# A nanobody against SepF, one round at a time

Our target was the cell division protein SepF from an unclassified member of the Candidatus Altiarchaeales.

Target sequence, numbered from its first residue: MVWKKLIGKAEEEEEEEEIDIEAYLSELDIREGKIIEREDIVYVKAIDISGEDNLEEVKAELNKNNIVVANVKNILSDKLILREIVDKLKNMCAEIGGDLGRISEYKILVVPSGMRIVHRA

Starting nanobody, numbered straight through from its first residue: QVQLQESGGGLVQAGGSLRLSCAASGRTFSISTMGWYRQAPGKERELVATITSDGSTSYADSVRGRFTIARDNAKNTVYLQMNSLNPEDTAVYYCNAVQDGPDPLSFRFYWGQGTQVTVSS

This is the structural model for those sequences.
């Protein structure tokens, strides 16, 4: 019974974690410090926010002139931490002249200088 | 919604002075920070000065000692007194305001349309 349970789990994990060999090799290049990003492309990066390290990641992307979708789902239950994190995002945007706005219950769009978020209806 | 309206821009000779004003109208409760930004042709928008509702100020190094930000909380109006202007101060100046809400995700950033300041040599 344990063996069949482990096989079932492995099948689910393999389906959820099936890895394209080219995607895997790309991640190995990143881990070896070979960052393959083009400066002529503006990237939209989704970043899960759980603490200060993620905010530093957001700031780095904004300084590269990239757009960030900050996902705060993991901290929704702690309103004190959530307010602290959102206040830091607001200050970060103010310092660079960017913009930010809520686009869903737990996602904040954060854009660098030169962009503005427009809300229509 | 909050609307921001800048005024006071124009043409001035080097060494001269200008005073910019930005009035917030509409639902202006809980405006925590107001500020001025500028963008010269071909350059990124940069922070010039900020002021919090309790009167704490911050200035870019390039304008410290020459520019003074002030705020009238009763009128929800921010001012930028610009003295000893030089041609490098030529830019579009933008007003910014941050509105806090009771919910951490209920914040809003607002931007004015900008006012042109041109300093001739």
């Amino acid at each position: 019974m344990v063996w069949k349970k482990l096989i079932g789990k492995a099948e689910e994990e393999e389906e959820e974690e099936e890895i394209d060999i080219e995607a895997y090799l790309s991640e190995l290049d990143i881990r070896e410090g070979k960052i393959i990003e083009r400066e002529d492309i503006v990237y939209v990066k989704a970043i899960d926010i759980s603490g200060e390290d993620n905010l530093e990641e957001v700031k780095a992307e904004l300084n590269k002139n990239n757009i960030v979708v900050a996902n705060v789902k993991n901290i929704l239950s702690d309103k004190l931490i959530l307010r602290e994190i959102v206040d830091k995002l607001k200050n970060m945007c103010a310092e660079i002249g960017g913009d930010l706005g809520r686009i869903s219950e737990y996602k904040i769009l954060v854009v660098p200088s030169g962009m503005r978020i427009v809300h229509r209806a | 919604q909050v609307q921001l309206q800048e005024s006071g821009g124009g043409l001035v000779q080097a060494g001269g002075s200008l005073r910019l004003s930005c009035a917030a109208s509409g639902r202006t409760f809980s405006i925590s920070t107001m500020g001025w930004y500028r963008q010269a042709p071909g350059k990124e928008r940069e922070l010039v000065a900020t002021i919090t509702s309790d009167g704490s100020t911050s200035y870019a190094d390039s304008v410290r000692g020459r520019f003074t930000i002030a705020r009238d909380n009763a009128k929800n109006t921010v001012y930028l007194q610009m003295n000893s202007l030089n041609p490098e101060d030529t830019a579009v100046y933008y007003c910014n305001a941050v509105q806090d809400g009771p919910d951490p995700l209920s914040f809003r950033f607002y931007w004015g349309q900008g006012t042109q300041v041109t300093v001739s040599s």

Both the structures and the binding outcomes in this talk came out of computation; nobody measured them.

Round 1. We began with S106D + F109K, both in CDR3. The variant looked like a better binder than the starting design, by prediction, so it became the working design. S106 had made little contact with the target's R102, whereas D106 formed a salt bridge to it. F109 had rested on the target's K90 and L100; K109 instead paired with D99 and hydrogen-bonded to the backbone of L100. Some framework contacts from the binder's Y37 and R45 disappeared. My inference is that the new charge pairs outweighed those losses, though the two substitutions can't be credited separately.

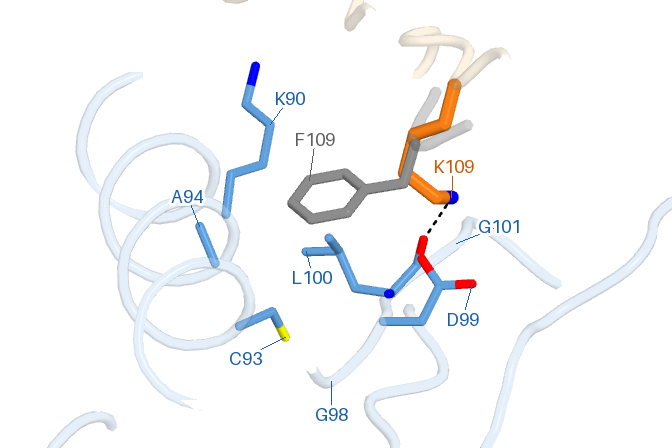
F109K, with the old side chain in gray, the new one in orange and target residues including K90, D99 and L100 in blue. Only one of the repeated predictions is pictured each time, with dashes for its possible hydrogen bonds; the description keeps to bonds found in a majority of the models.

Round 2. Next came D103Y + L105I, again in CDR3. With both in place, the complex was predicted to be far more loosely bound, and the working design stayed. D103 had held a salt bridge to the target's R102, and L105 had sat against V72, L82, R102 and I108. The model gave neither replacement a position we could trust, so their new contacts can't be read. Tyrosine has no negative charge to offer R102, which may have contributed, but the pair was never separated here.

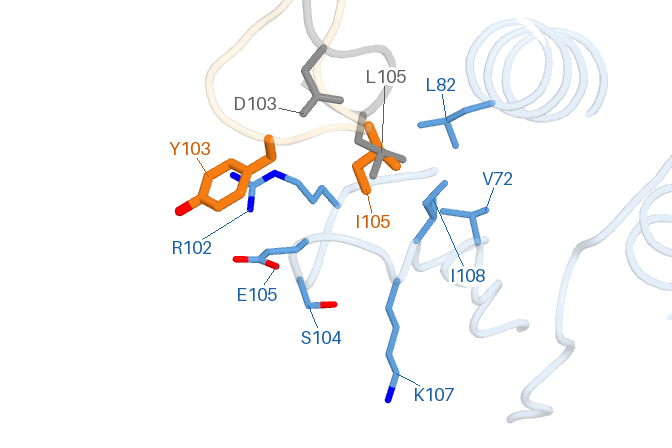
D103Y and L105I near target residues V72, L82, R102 and I108.

Round 3. K109H was a single substitution at a position changed in round 1. As long as it was included, the binder was predicted to underperform the working design, so K109 stayed. The lysine's salt bridge to the target's D99 and its hydrogen bond to the L100 backbone both went; H109 merely rested against L100. The binder's framework W111 picked up a contact with R116, evidently not enough to compensate. Histidine is mostly uncharged at neutral pH, so it was probably a weaker partner for D99.

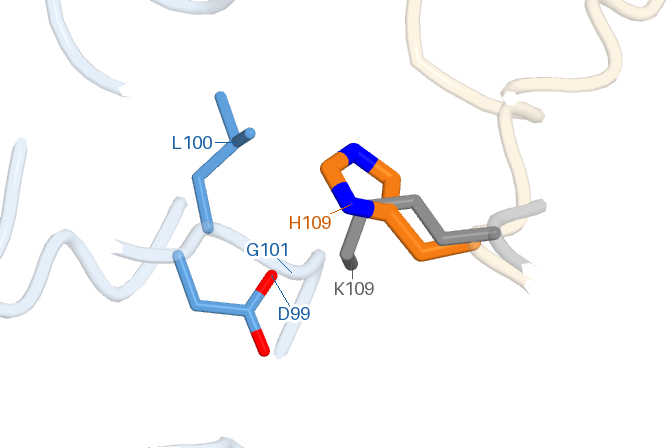
K109H beside target residues D99, L100 and G101.

Round 4. This round combined G101E + P102W + K109M, all in CDR3. The variant looked like a much worse binder than the working design, by prediction, and was dropped. G101 and P102 had each made a backbone hydrogen bond to the target's R83, while K109 had paired with D99. None of the three new side chains was placed reliably. Putting large side chains where a glycine and a proline had been may have disturbed the loop, but the contacts can't tell us which change did the damage.

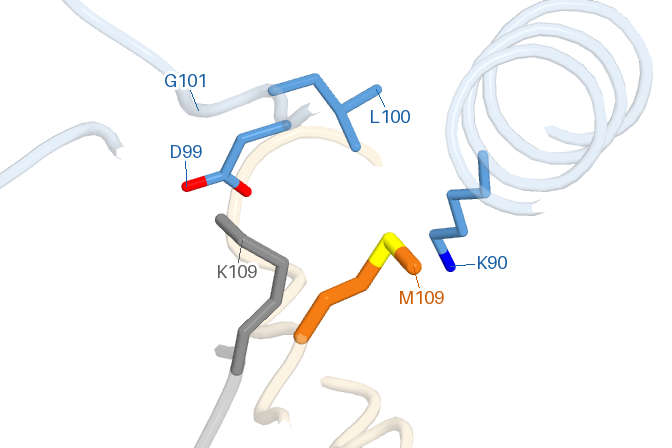
K109M near target residues K90, D99, L100 and G101.

Round 5. D100K was tested alone. With it, the complex was predicted to be far more loosely bound, and D100 was kept. That CDR3 aspartate had formed a salt bridge with the target's K90. The replacement had no dependable modelled position, but the likely problem is simple: lysine brings a positive charge towards another positive charge. Since nothing else changed, this drop belongs to D100K.

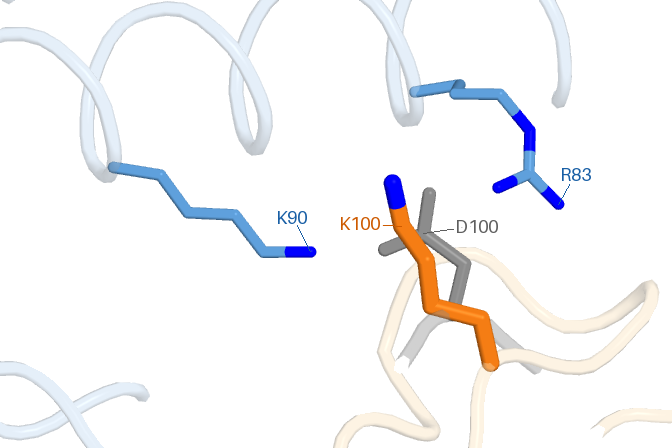
D100K near target residues R83 and K90.

Round 6. Here we had S58N + D100Q + K109L, the first in CDR2 and the others in CDR3. As long as all three were included, the binder was predicted to outbind the working design, and they were carried forward together. Q100 kept hold of the target's K90 through a hydrogen bond in place of the salt bridge. L109 gave up the D99 pairing and lay against L100. Position 58 had no steady target contact before or after. Elsewhere, D103 moved its salt bridge from R102 to K79, and G101 lost its backbone hydrogen bond to R83, while Y37 and R45 regained framework contacts. Perhaps a neutral, polar side chain suits K90 well enough, but the gain belongs to the trio.

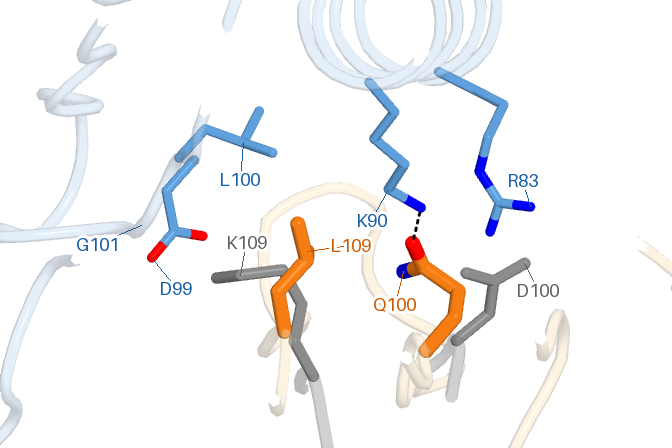
D100Q and K109L near target residues K90, D99 and L100.

Round 7. The substitutions were G101S + F107L in CDR3. The variant looked like a much worse binder than the working design, by prediction, so both original residues remained. G101 had no steady target contact by this stage. F107, by contrast, lay across V86, K90, L100, G101 and I108 of the target. Neither new residue had a trustworthy pose. Leucine is greasy too, but it lacks phenylalanine's broad aromatic ring, a plausible though unisolated reason for the loss.

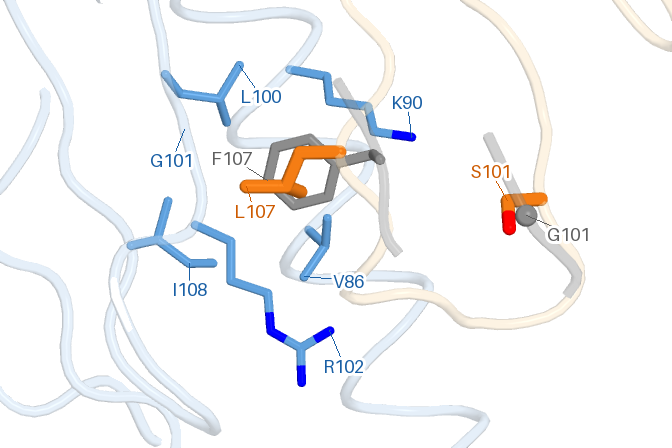
G101S and F107L near target residues V86, K90, L100 and I108.

Round 8. P102S + P104M + L109W went in together, all in CDR3. With these three, the complex was predicted to be far more loosely bound, and the working design held. P102 had no steady target contact, P104 sat against the target's L82 and R83, and L109 touched L100. The replacements could not be placed with confidence. Two prolines, which stiffen a chain, were lost at once; that might have loosened the loop, but the contacts don't settle it.

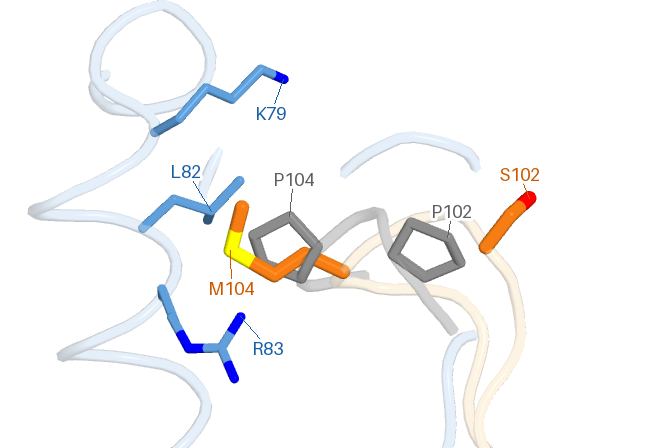
P102S and P104M near target residues K79, L82 and R83.

Round 9. We then looked at D103Y + D106N + R108K in CDR3. As long as they were included, the binder was predicted to underperform the working design by a wide margin, and none was kept. D103 had been paired with the target's K79, D106 with R102, and R108 had rested on H119. The new poses were unreliable. Both acids facing basic target residues had been neutralized, which probably hurt, while R108K at least preserved the positive charge. The individual shares remain unknown.

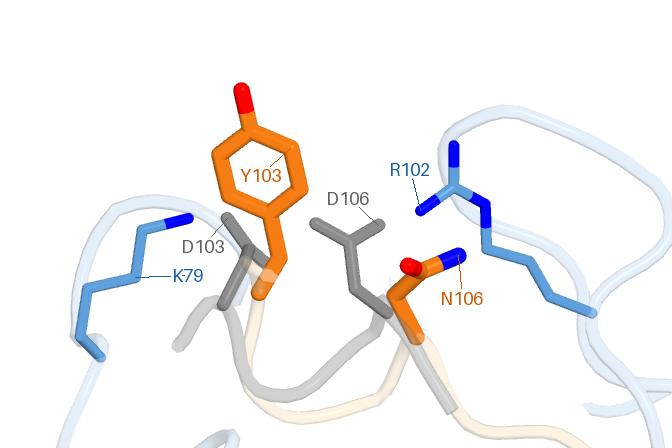
D103Y and D106N, laid onto the earlier design's pose, near target residues K79 and R102.

Round 10. P102L + L105Q + F107Y was another CDR3 combination. The variant looked like a much worse binder than the working design, by prediction, and was set aside. L105 had nestled among V72, L82, R102 and I108, with a backbone hydrogen bond to R102; F107 had covered its own patch around V86 and L100. No new side chain had a position worth interpreting. Glutamine's polar end is a poor match for the greasy residues around position 105, a likely but unisolated contributor.

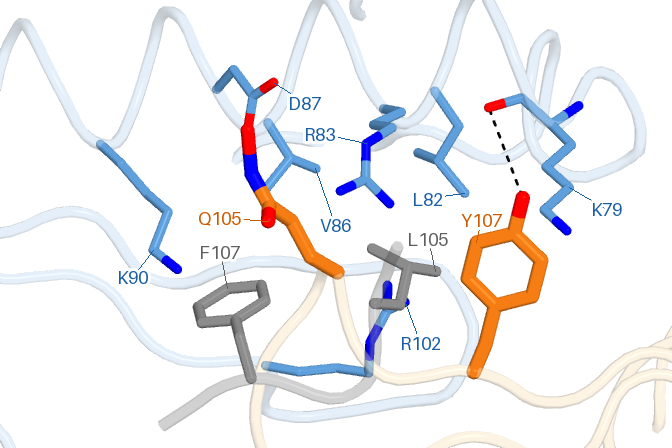
L105Q and F107Y near target residues L82, V86, K90 and R102.

Round 11. This time it was Q100A + D103N + L105I. With them, the complex was predicted to be far more loosely bound, leaving the working design unchanged. Q100 had hydrogen-bonded to the target's K90, D103 had paired with K79, and L105 had filled its greasy site. The replacements were not confidently modelled. Alanine can't make a side-chain hydrogen bond, and asparagine has no charge for K79, so lost polar partners may be part of the story.

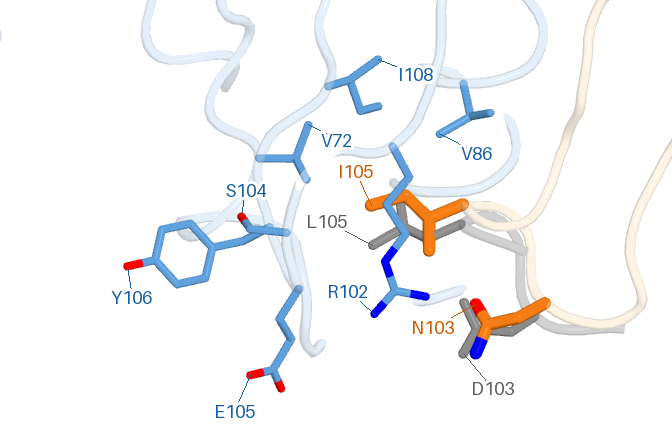
D103N and L105I near target residues V72, R102, Y106 and I108.

Round 12. L105D stood alone. As long as it was included, the binder was predicted to fall far behind the working design, so L105 stayed. The leucine's neighbours on the target were V72, L82, R102 and I108. Although the aspartate had no reliable pose, its charge probably sat badly among the three greasy residues, even with R102 close by. This large drop can be assigned to one substitution.

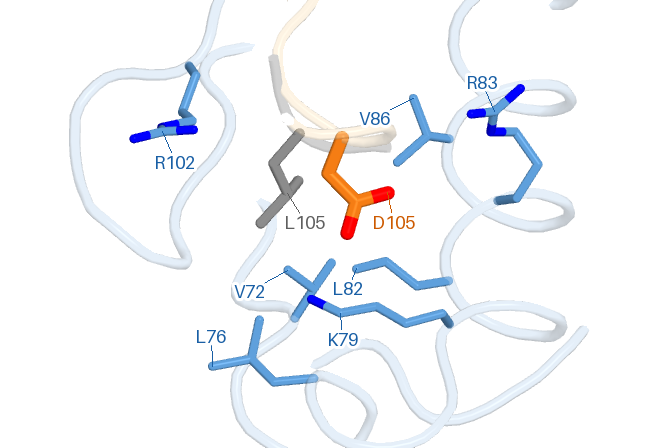
L105D, laid onto the earlier design's pose, near target residues V72, L82, V86 and R102.

Round 13. F29S in CDR1 joined L105F + D106R in CDR3. The variant looked like a much worse binder than the working design, by prediction, and was not carried on. F29 had no steady target contact. L105 had its usual greasy neighbours, and D106 had a salt bridge to the target's R102. The new residues were not placed dependably, but D106R would set arginine against arginine, a likely source of repulsion. L105F may have mattered too.

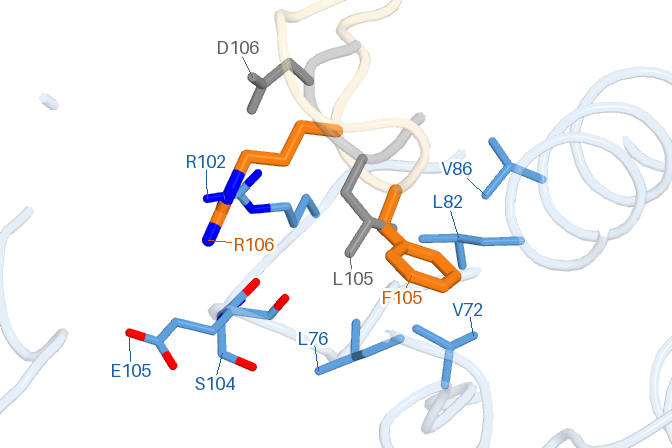
L105F and D106R, laid onto the earlier design's pose, near target residues V72, L82 and R102.

Round 14. R108D was another single CDR3 substitution. With it, the complex was predicted to be far more loosely bound, and R108 remained. The arginine had rested on the target's H119; D108 made no steady contact, and the binder's framework G112 lost its backbone hydrogen bond to R116. Aspartate is shorter, so it probably couldn't reach as far. Even so, those two lost contacts seem small beside such a large drop.

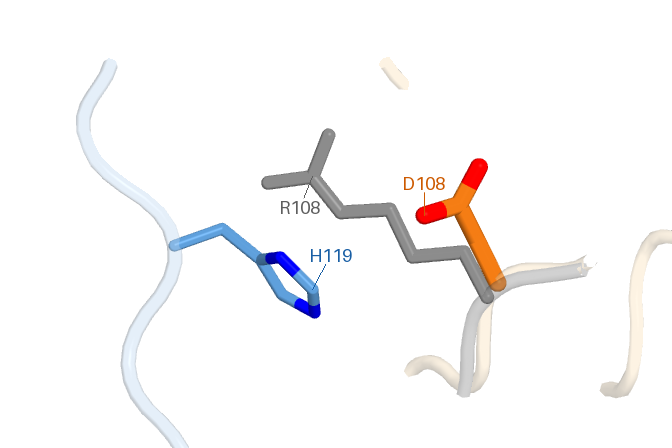
R108D near target residue H119.

Round 15. Q100W + P104E came next, both in CDR3. As long as they were included, the binder was predicted to trail the working design badly, and neither was adopted. Q100 had hydrogen-bonded to the target's K90, and P104 had leaned on L82 and R83. Neither replacement had a believable position. A charged glutamate is probably a poor neighbour for L82, though R83 might have welcomed it, so the cause stays open.

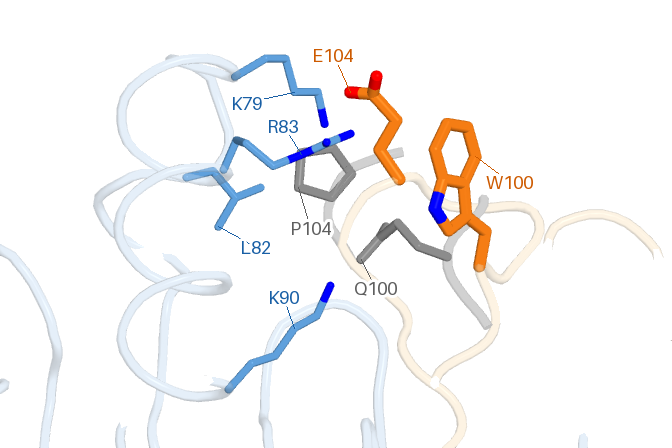
Q100W and P104E, laid onto the earlier design's pose, near target residues L82, R83 and K90.

Round 16. L105A was tested by itself. The variant looked like a much worse binder than the working design, by prediction, so the leucine stayed. It had been in contact with V72, L82, R102 and I108. The alanine's own pose was uncertain, but its side chain is much smaller and probably left that site underfilled.

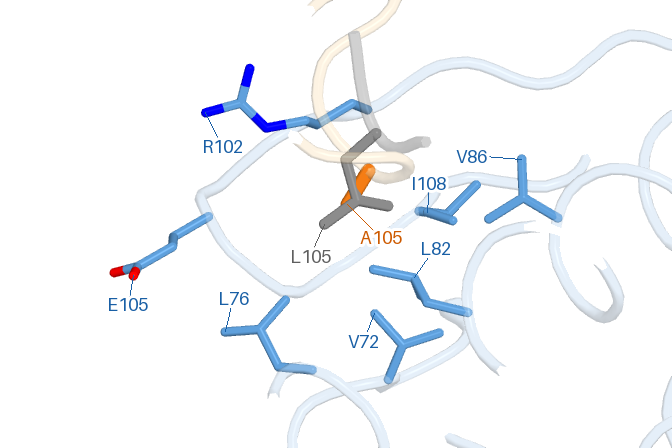
L105A near target residues V72, L82, R102 and I108.

Round 17. L105W + L109W put two tryptophans into CDR3. With both, the complex was predicted to be far more loosely bound, and both leucines were retained. L105 had occupied its greasy site, while L109 had touched the target's L100. Neither tryptophan was reliably placed. Their bulk may have been too much for the space available, but we can't say at which position.

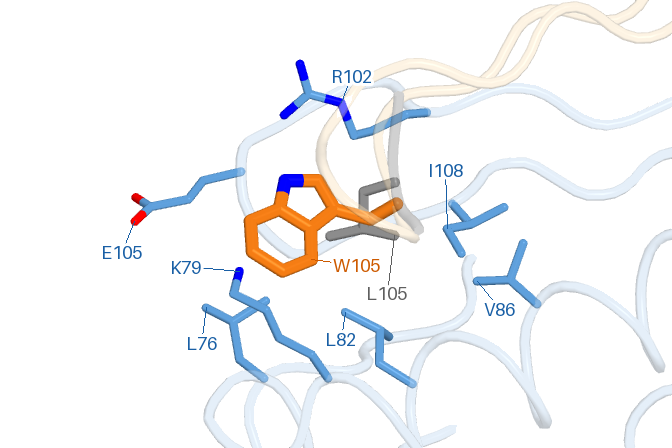
L105W near target residues L82, V86, R102 and I108.

Round 18. V98L was a single substitution early in CDR3. As long as it was included, the binder was predicted to outbind the working design, and it was carried forward. V98 had made only slight contact with the target's K90; L98 lay firmly against it. L109's contact with L100 and G112's backbone hydrogen bond to R116 were lost. Leucine's longer greasy side chain probably covers more of K90's carbon chain.

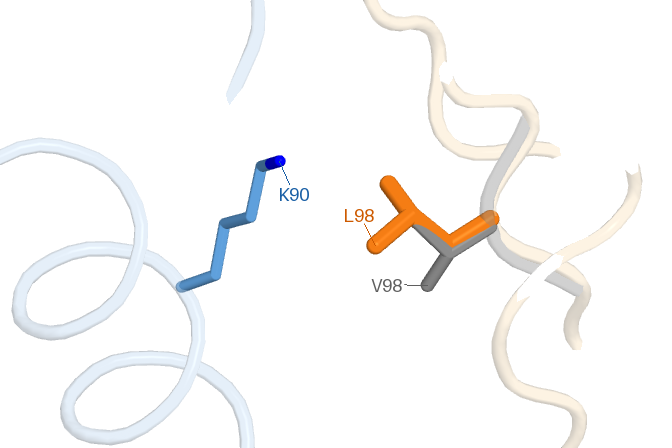
V98L beside target residue K90.

That last variant was the overall best, predicted to bind far better than the starting design. It carries S58N, V98L, D100Q, S106D and F109L.

Final design: QVQLQESGGGLVQAGGSLRLSCAASGRTFSISTMGWYRQAPGKERELVATITSDGSTNYADSVRGRFTIARDNAKNTVYLQMNSLNPEDTAVYYCNALQQGPDPLDFRLYWGQGTQVTVSS

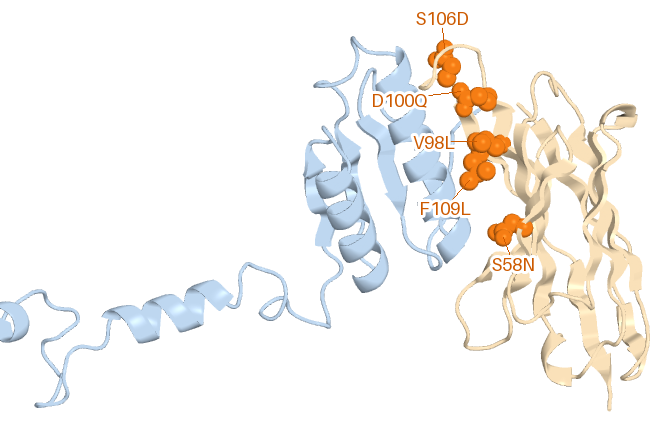
The whole final complex, with the target in pale blue, the binder in pale orange and the side chains that differ from the start as orange spheres.

So what does this target want from a binder? The predictions favor a leucine at 105, set among V72, L82 and I108: alanine and aspartate each failed alone, and isoleucine, glutamine, phenylalanine and tryptophan failed in company. They favor phenylalanine at 107, though leucine and tyrosine were tried there only in combinations. Around K90, they favor leucine at 98 and glutamine at 100; aspartate also served at 100, but lysine should be avoided. Acids at 103 and 106 suit K79 and R102, with the caution that their replacements never came singly. Arginine at 108 is worth keeping, since aspartate alone was costly. Proline at 104 looks sensible, on combined evidence only. Position 109 is more forgiving: lysine and leucine both appeared in improved designs, while histidine alone was worse. The framework residues Y37, R45 and W111 also touch the target, but they were never varied, so their importance remains untested.